# Mutating a minibinder against phospholipase A2 inhibitor gamma subunit B

The target, from *Gloydius brevicaudus siniticus*: LECEVCMQPGKRCNGSMMTCKDNEDTCVMFQTEVIRAPLSFTFTSKMCSTSDTCHLDYVETNLPYELAVRSRRACCVGDECKTMPPVVLEHHDNRYNGLHCPGCIGFGSHECNEKLVSCRDTENQCLSLIGKNFDFVADDITIKGCATESLCSLLQKKIFSAIGEFDLDVKCTPVFPQSSQ

The starting binder, an 80-residue protein with three helices: NSSDDEEDARDLKRIVAAIRKLKREVDKVLDDGGPQEKFEANVSRFISENAALILKYWRKRQAAAMEIDLQTHFIYVLSR

Backbone model:
Amino acid sequence: LECEVCMQPGKRCNGSMMTCKDNEDTCVMFQTEVIRAPLSFTFTSKMCSTSDTCHLDYVETNLPYELAVRSRRACCVGDECKTMPPVVLEHHDNRYNGLHCPGCIGFGSHECNEKLVSCRDTENQCLSLIGKNFDFVADDITIKGCATESLCSLLQKKIFSAIGEFDLDVKCTPVFPQSSQ
Amino acid sequence: NSSDDEEDARDLKRIVAAIRKLKREVDKVLDDGGPQEKFEANVSRFISENAALILKYWRKRQAAAMEIDLQTHFIYVLSR
């Protein structure tokens, strides 16, 4: 399988075709928006991937300090990649959904002080991600906040244990409207 | 092999250094009141200068890890 491989600012990218590894059975394209309100940034990527994540088409997390990440992806193989429509984030609901989760962000030895985060769209999970010896950040990390179920599924793939000596503990807890109090 | 491991370690060190430089630039934008154009220019430069190295590093790894890693890097860059 050969796929286009690129990463560029904005809503499109172009790059060289690359031969995929034997275990990679699809091409993927995704558009990611990173937000620290009122600031935002969008970039587009294409690469080889595995088809087991293709059904996780939209992921979102909302974190403290008005920080958010959202991404949409689509998979394709062969000639269908030439006619794929652009992956578009603009068709997604940004409204608060009435759910709340504890949120915090900590790097290194910093204490992770929790704040209440308002969830948006289809976010119905409270995410707790704890990582040690995280190669690409070069620090320990704690991230808590609202997440889509799709993001939790993506994070729970055992993809990080093969890169280096780091532990990633991902917990997602379904969150429900507060009606018992 | 050991020669690939040394190249990977060097590539990772360069990526980490670039991310830490971007974080310092973004922290300054946030301190200065955060004009979107300056923020966007800094992140665009980071991507344009480092995309090939980031993609090379991730091509040697599991493909699904890149997306999570990019999201985590930008969470780090945007946190104070």

The site is broad and largely hydrophobic. Binder helix 2 lies along target strands bearing M7, P9 and F41. Helix 3 reaches target F30, F43, V69 and L155, while helix 1 meets the target loop at D135 and F136. All structures and binding outcomes here are computational estimates, with no measurement behind them.

## Q36N

What happens when binder Q36, in helix 2, is shortened?

Predicted affinity holds steady, and the start remains the working design. Asparagine keeps the hydrogen bond to the backbone of target S40 and adds contact with L39, so either amide seems able to reach.

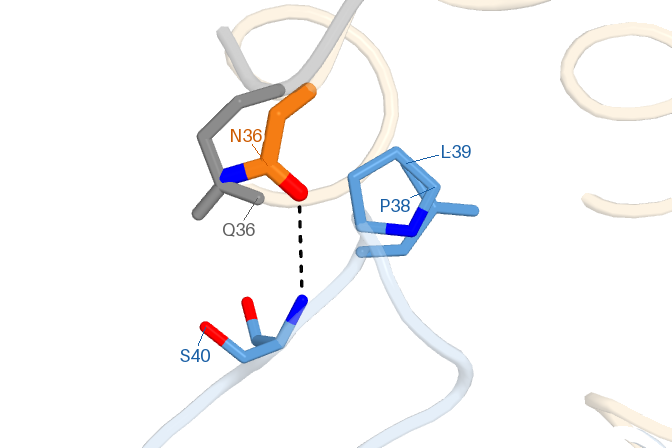
Q36N beside target P38, L39 and S40, with the old side chain gray, the new one orange and target residues blue. In every panel, a dashed line is a polar contact in that particular model; some don't hold up in repeat predictions, and the text doesn't count them.

## I47F

How does an aromatic ring fare at binder I47, midway along helix 2?

The mutant scores level with the working design and is set aside. Phenylalanine loses target Q8 but still meets M7, P9, F41 and F43, apparently covering this nonpolar patch as well as isoleucine does.

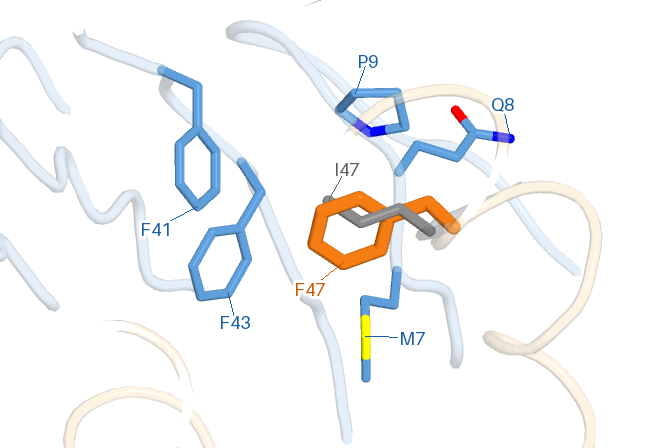
I47F among target M7, Q8, P9, F41 and F43.

## T72W

What if tryptophan replaces binder T72 in helix 3?

Predicted binding is about the same, so threonine stays. The larger side chain trades target F134 for L129, I143 and L155, an exchange of hydrophobic partners that may simply break even.

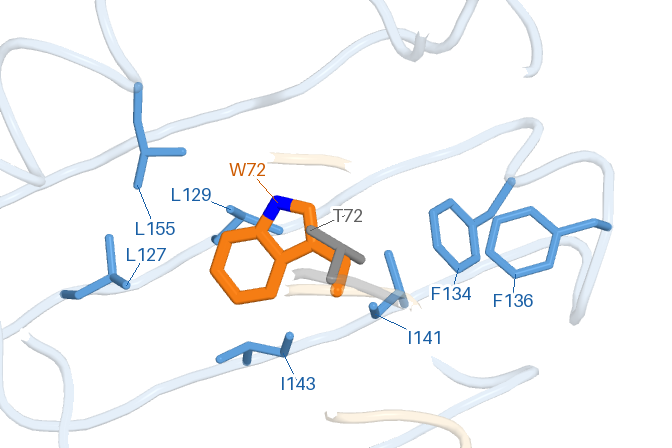
T72W near target L129, F134, I143 and L155.

## I68T, H73A and S79A

What comes of smaller side chains in and just beyond binder helix 3?

Together they are predicted to improve binding, and all three enter the working design. T68 keeps target L154 and L155 but leaves I159. A73 meets target F136 as histidine did, and A79, like serine, only grazes the target. Binder I54 also gains target F136, so reduced bulk may let that loop settle closer, though no single mutation can be credited.

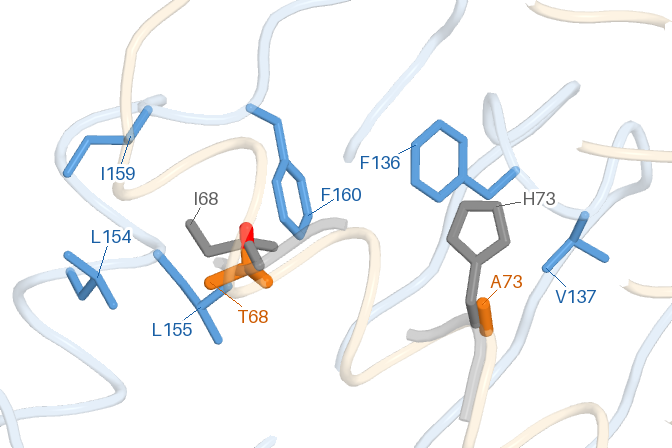
I68T and H73A with target F136, L154, L155 and I159.

## V43S

What does a small polar residue do at binder V43 in helix 2?

Predicted affinity rises, and S43 is carried forward. Serine touches target F41 just as valine did. Elsewhere, binder F74 gains that ring as E40 loses it, and binder L70 reaches target M7. The smaller residue may make room for helix 3.

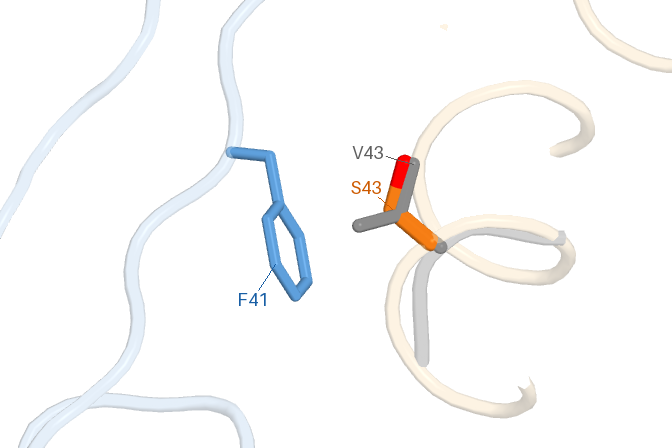
V43S next to target F41.

## I47L, A63F and T72Y

How does leucine in binder helix 2 combine with two new rings in helix 3?

Predicted stability hardly changes, and the working design stands. L47 keeps isoleucine's partners. F63 reaches target V5, M47 and C48, where alanine only skimmed S49, and Y72 adds target L129 and I143 to F134. Hydrogen bonds lost by binder R20 and R59 may offset these gains.

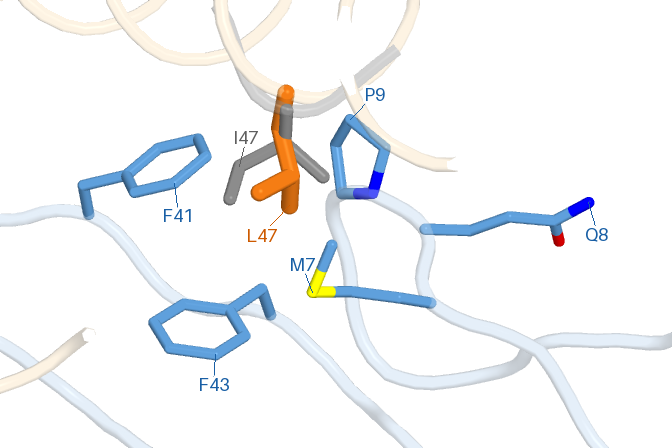
I47L against target M7, Q8, P9, F41 and F43.

## A63H

And histidine alone at binder position 63?

It scores alongside the working design and is not kept. Histidine leaves the edge of target S49 for S161, which also hydrogen-bonds to the backbone of binder A64. These contacts appear to add little.

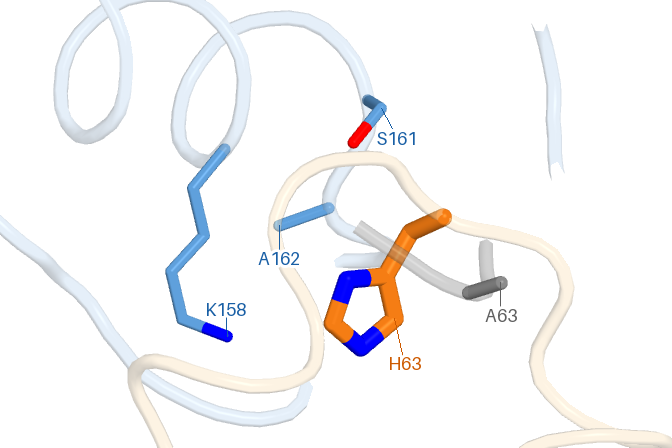
A63H near target K158, S161 and A162, with the old binder laid onto the new pose.

## I47V, K60Q and M66F

What follows from trimming binder I47, neutralizing K60 and making M66 aromatic?

Predicted affinity is essentially unmoved, and none is retained. V47 loses target F43, while F66 adds target F30 to M47, perhaps in compensation. Q60, like lysine, only brushes target K21.

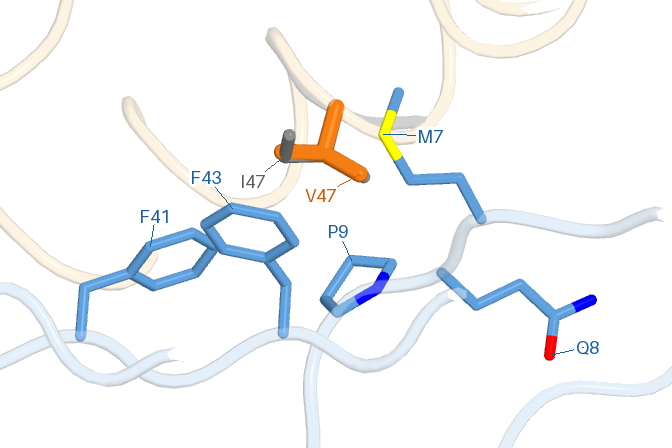
I47V with target M7, Q8, P9, F41 and F43.

## V16M, I19W and W58M

What if three binder residues facing target F136, from helices 1 and 2, change together?

The complex is predicted to be about as stable, so the working design is unchanged. Each replacement still meets F136. Binder R61 gains a salt bridge to target D135 but nears the like-charged K158, and binder R20 loses hydrogen bonds to the target backbone, so the effects may cancel.

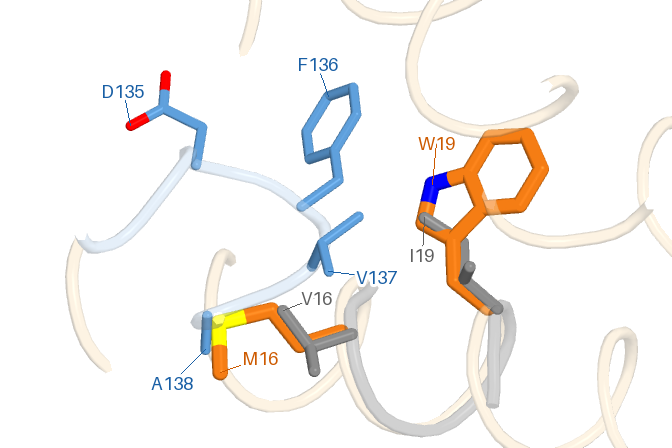
V16M and I19W beside target D135, F136, V137 and A138.

## Y76F

Does the hydroxyl of binder Y76, in helix 3, matter?

Removing it leaves predicted binding much the same, and tyrosine stays. Phenylalanine keeps target F107 and V137, suggesting that the ring supplies the useful contact.

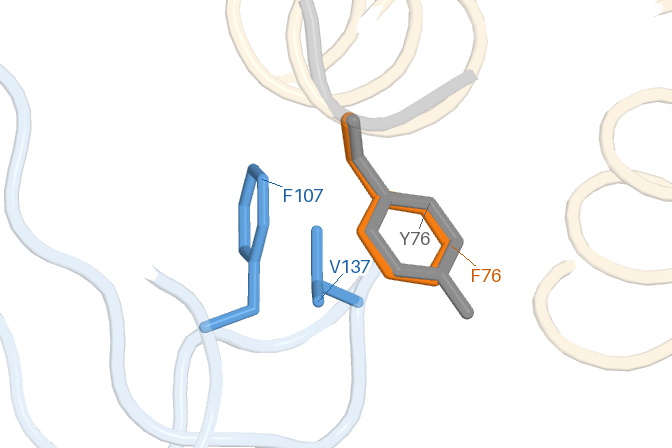
Y76F with target F107 and V137.

## F39I, Q71S and Y76F

What happens when Y76F comes with smaller residues at binder F39 in helix 2 and Q71 in helix 3?

Predicted affinity falls sharply, and the mutant is dropped. The binder shifts position: I39 keeps target L39 and F41 but loses S40, S71 leaves target V69, and F76 moves from target F107 and V137 to V34 and F41. Since Y76F alone is neutral, F39I, Q71S or the combination is probably responsible, perhaps by removing bulk that seats the helices.

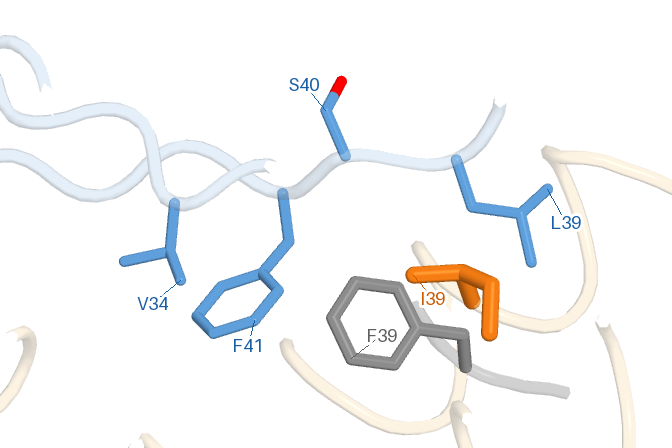
F39I near target V34, L39, S40 and F41.

## W58F and D69F

How does phenylalanine fare at both binder W58 in helix 2 and D69 in helix 3?

The pair is predicted to stabilize the complex slightly and joins the working design. Position 58 switches from target F136 to I163, while position 69 keeps target F136 and adds F166. A ring plausibly suits these aromatic neighbors better than a carboxylate, though neither mutation is tested alone.

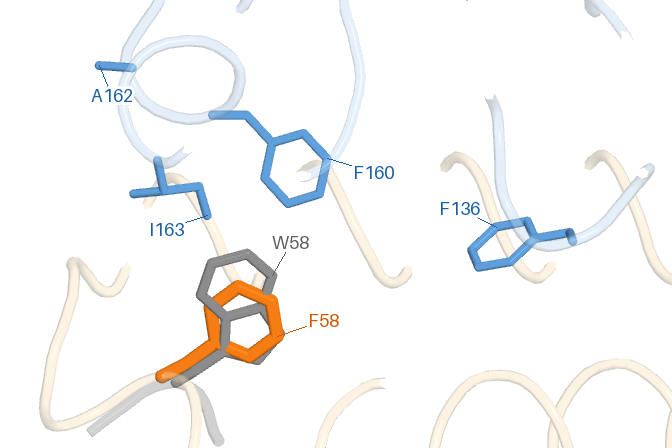
W58F among target F136, F160, A162 and I163.

## Q36L and S44A

What if binder Q36 and S44, both in helix 2, become nonpolar?

The mutant scores about even with the working design and is left behind. L36 keeps target L39 and gains P38 but gives up the hydrogen bond to S40. A44 adds target F41 to P9. The extra nonpolar contact may balance the missing bond.

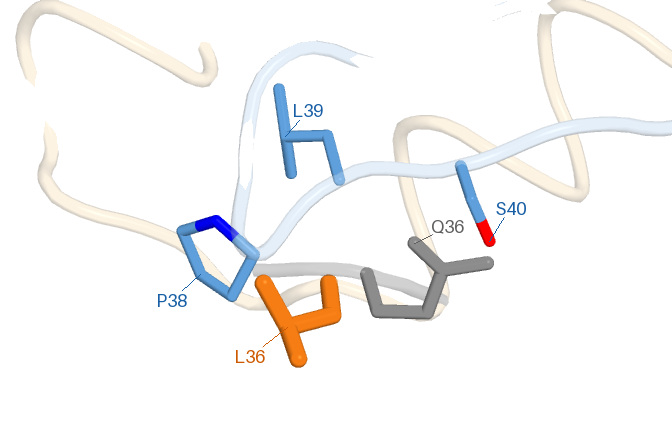
Q36L beside target P38, L39 and S40.

## V16I, G34M and S44A

How does S44A do alongside larger residues at binder V16 in helix 1 and G34 in a loop?

The set is predicted to impair binding slightly and is not adopted. I16 keeps target D135 and F136, M34 remains at the fringe of target L39, and A44 again adds target F41. The contacts do not explain the decline, though the loop may miss glycine's flexibility.

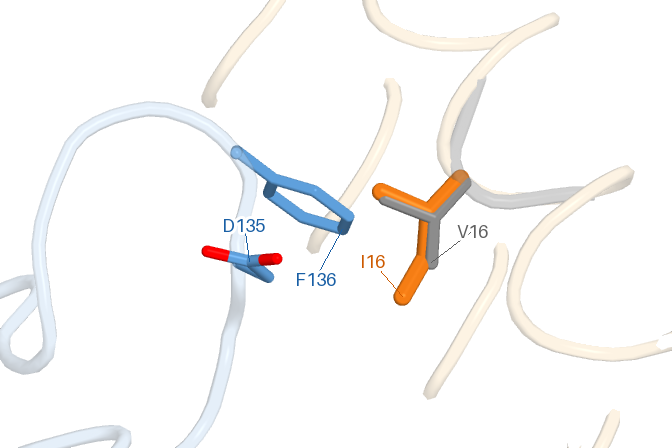
V16I next to target D135 and F136.

## The resulting design

The best design overall is: NSSDDEEDARDLKRIVAAIRKLKREVDKVLDDGGPQEKFEANSSRFISENAALILKYFRKRQAAAMETFLQTAFIYVLAR

It carries V43S, W58F, I68T, D69F, H73A and S79A, and it scores far above the start, with a confidently predicted interface.

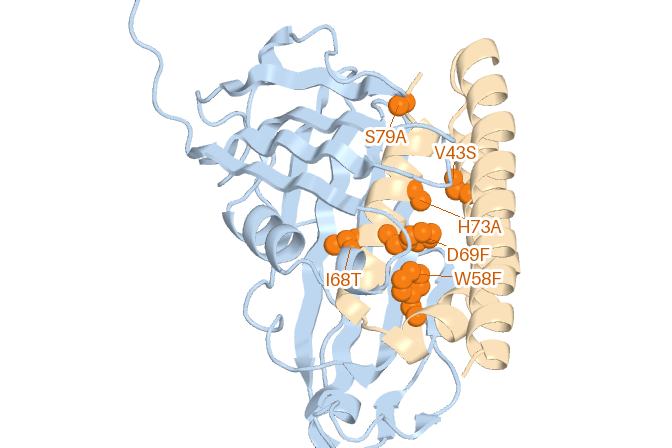
The final complex, with the target pale blue, the binder pale orange and side chains that differ from the start as orange spheres.

## What does this target want from a binder?

The predictions favor a broad hydrophobic face. Binder F39, I47, L55, L70, F74, I75 and L78 cover the target's strands, while V16, I19, F69 and Y76 gather around target F136. Polar links accompany them, from binder Q36 to target S40 and from binder E67 to target S71 and R73.

On the binder, serine at 43 is the only gain traced to a single mutation. Smaller residues at 68, 73 and 79 are favored as a group, and phenylalanines at 58 and 69 slightly as a pair. Position 47 accepts several hydrophobic shapes, and extra bulk at 63 or 72 brings no evident benefit. The predictions argue most strongly against shrinking F39 and Q71 together, which accompanies a shifted pose and a large loss of modelled affinity.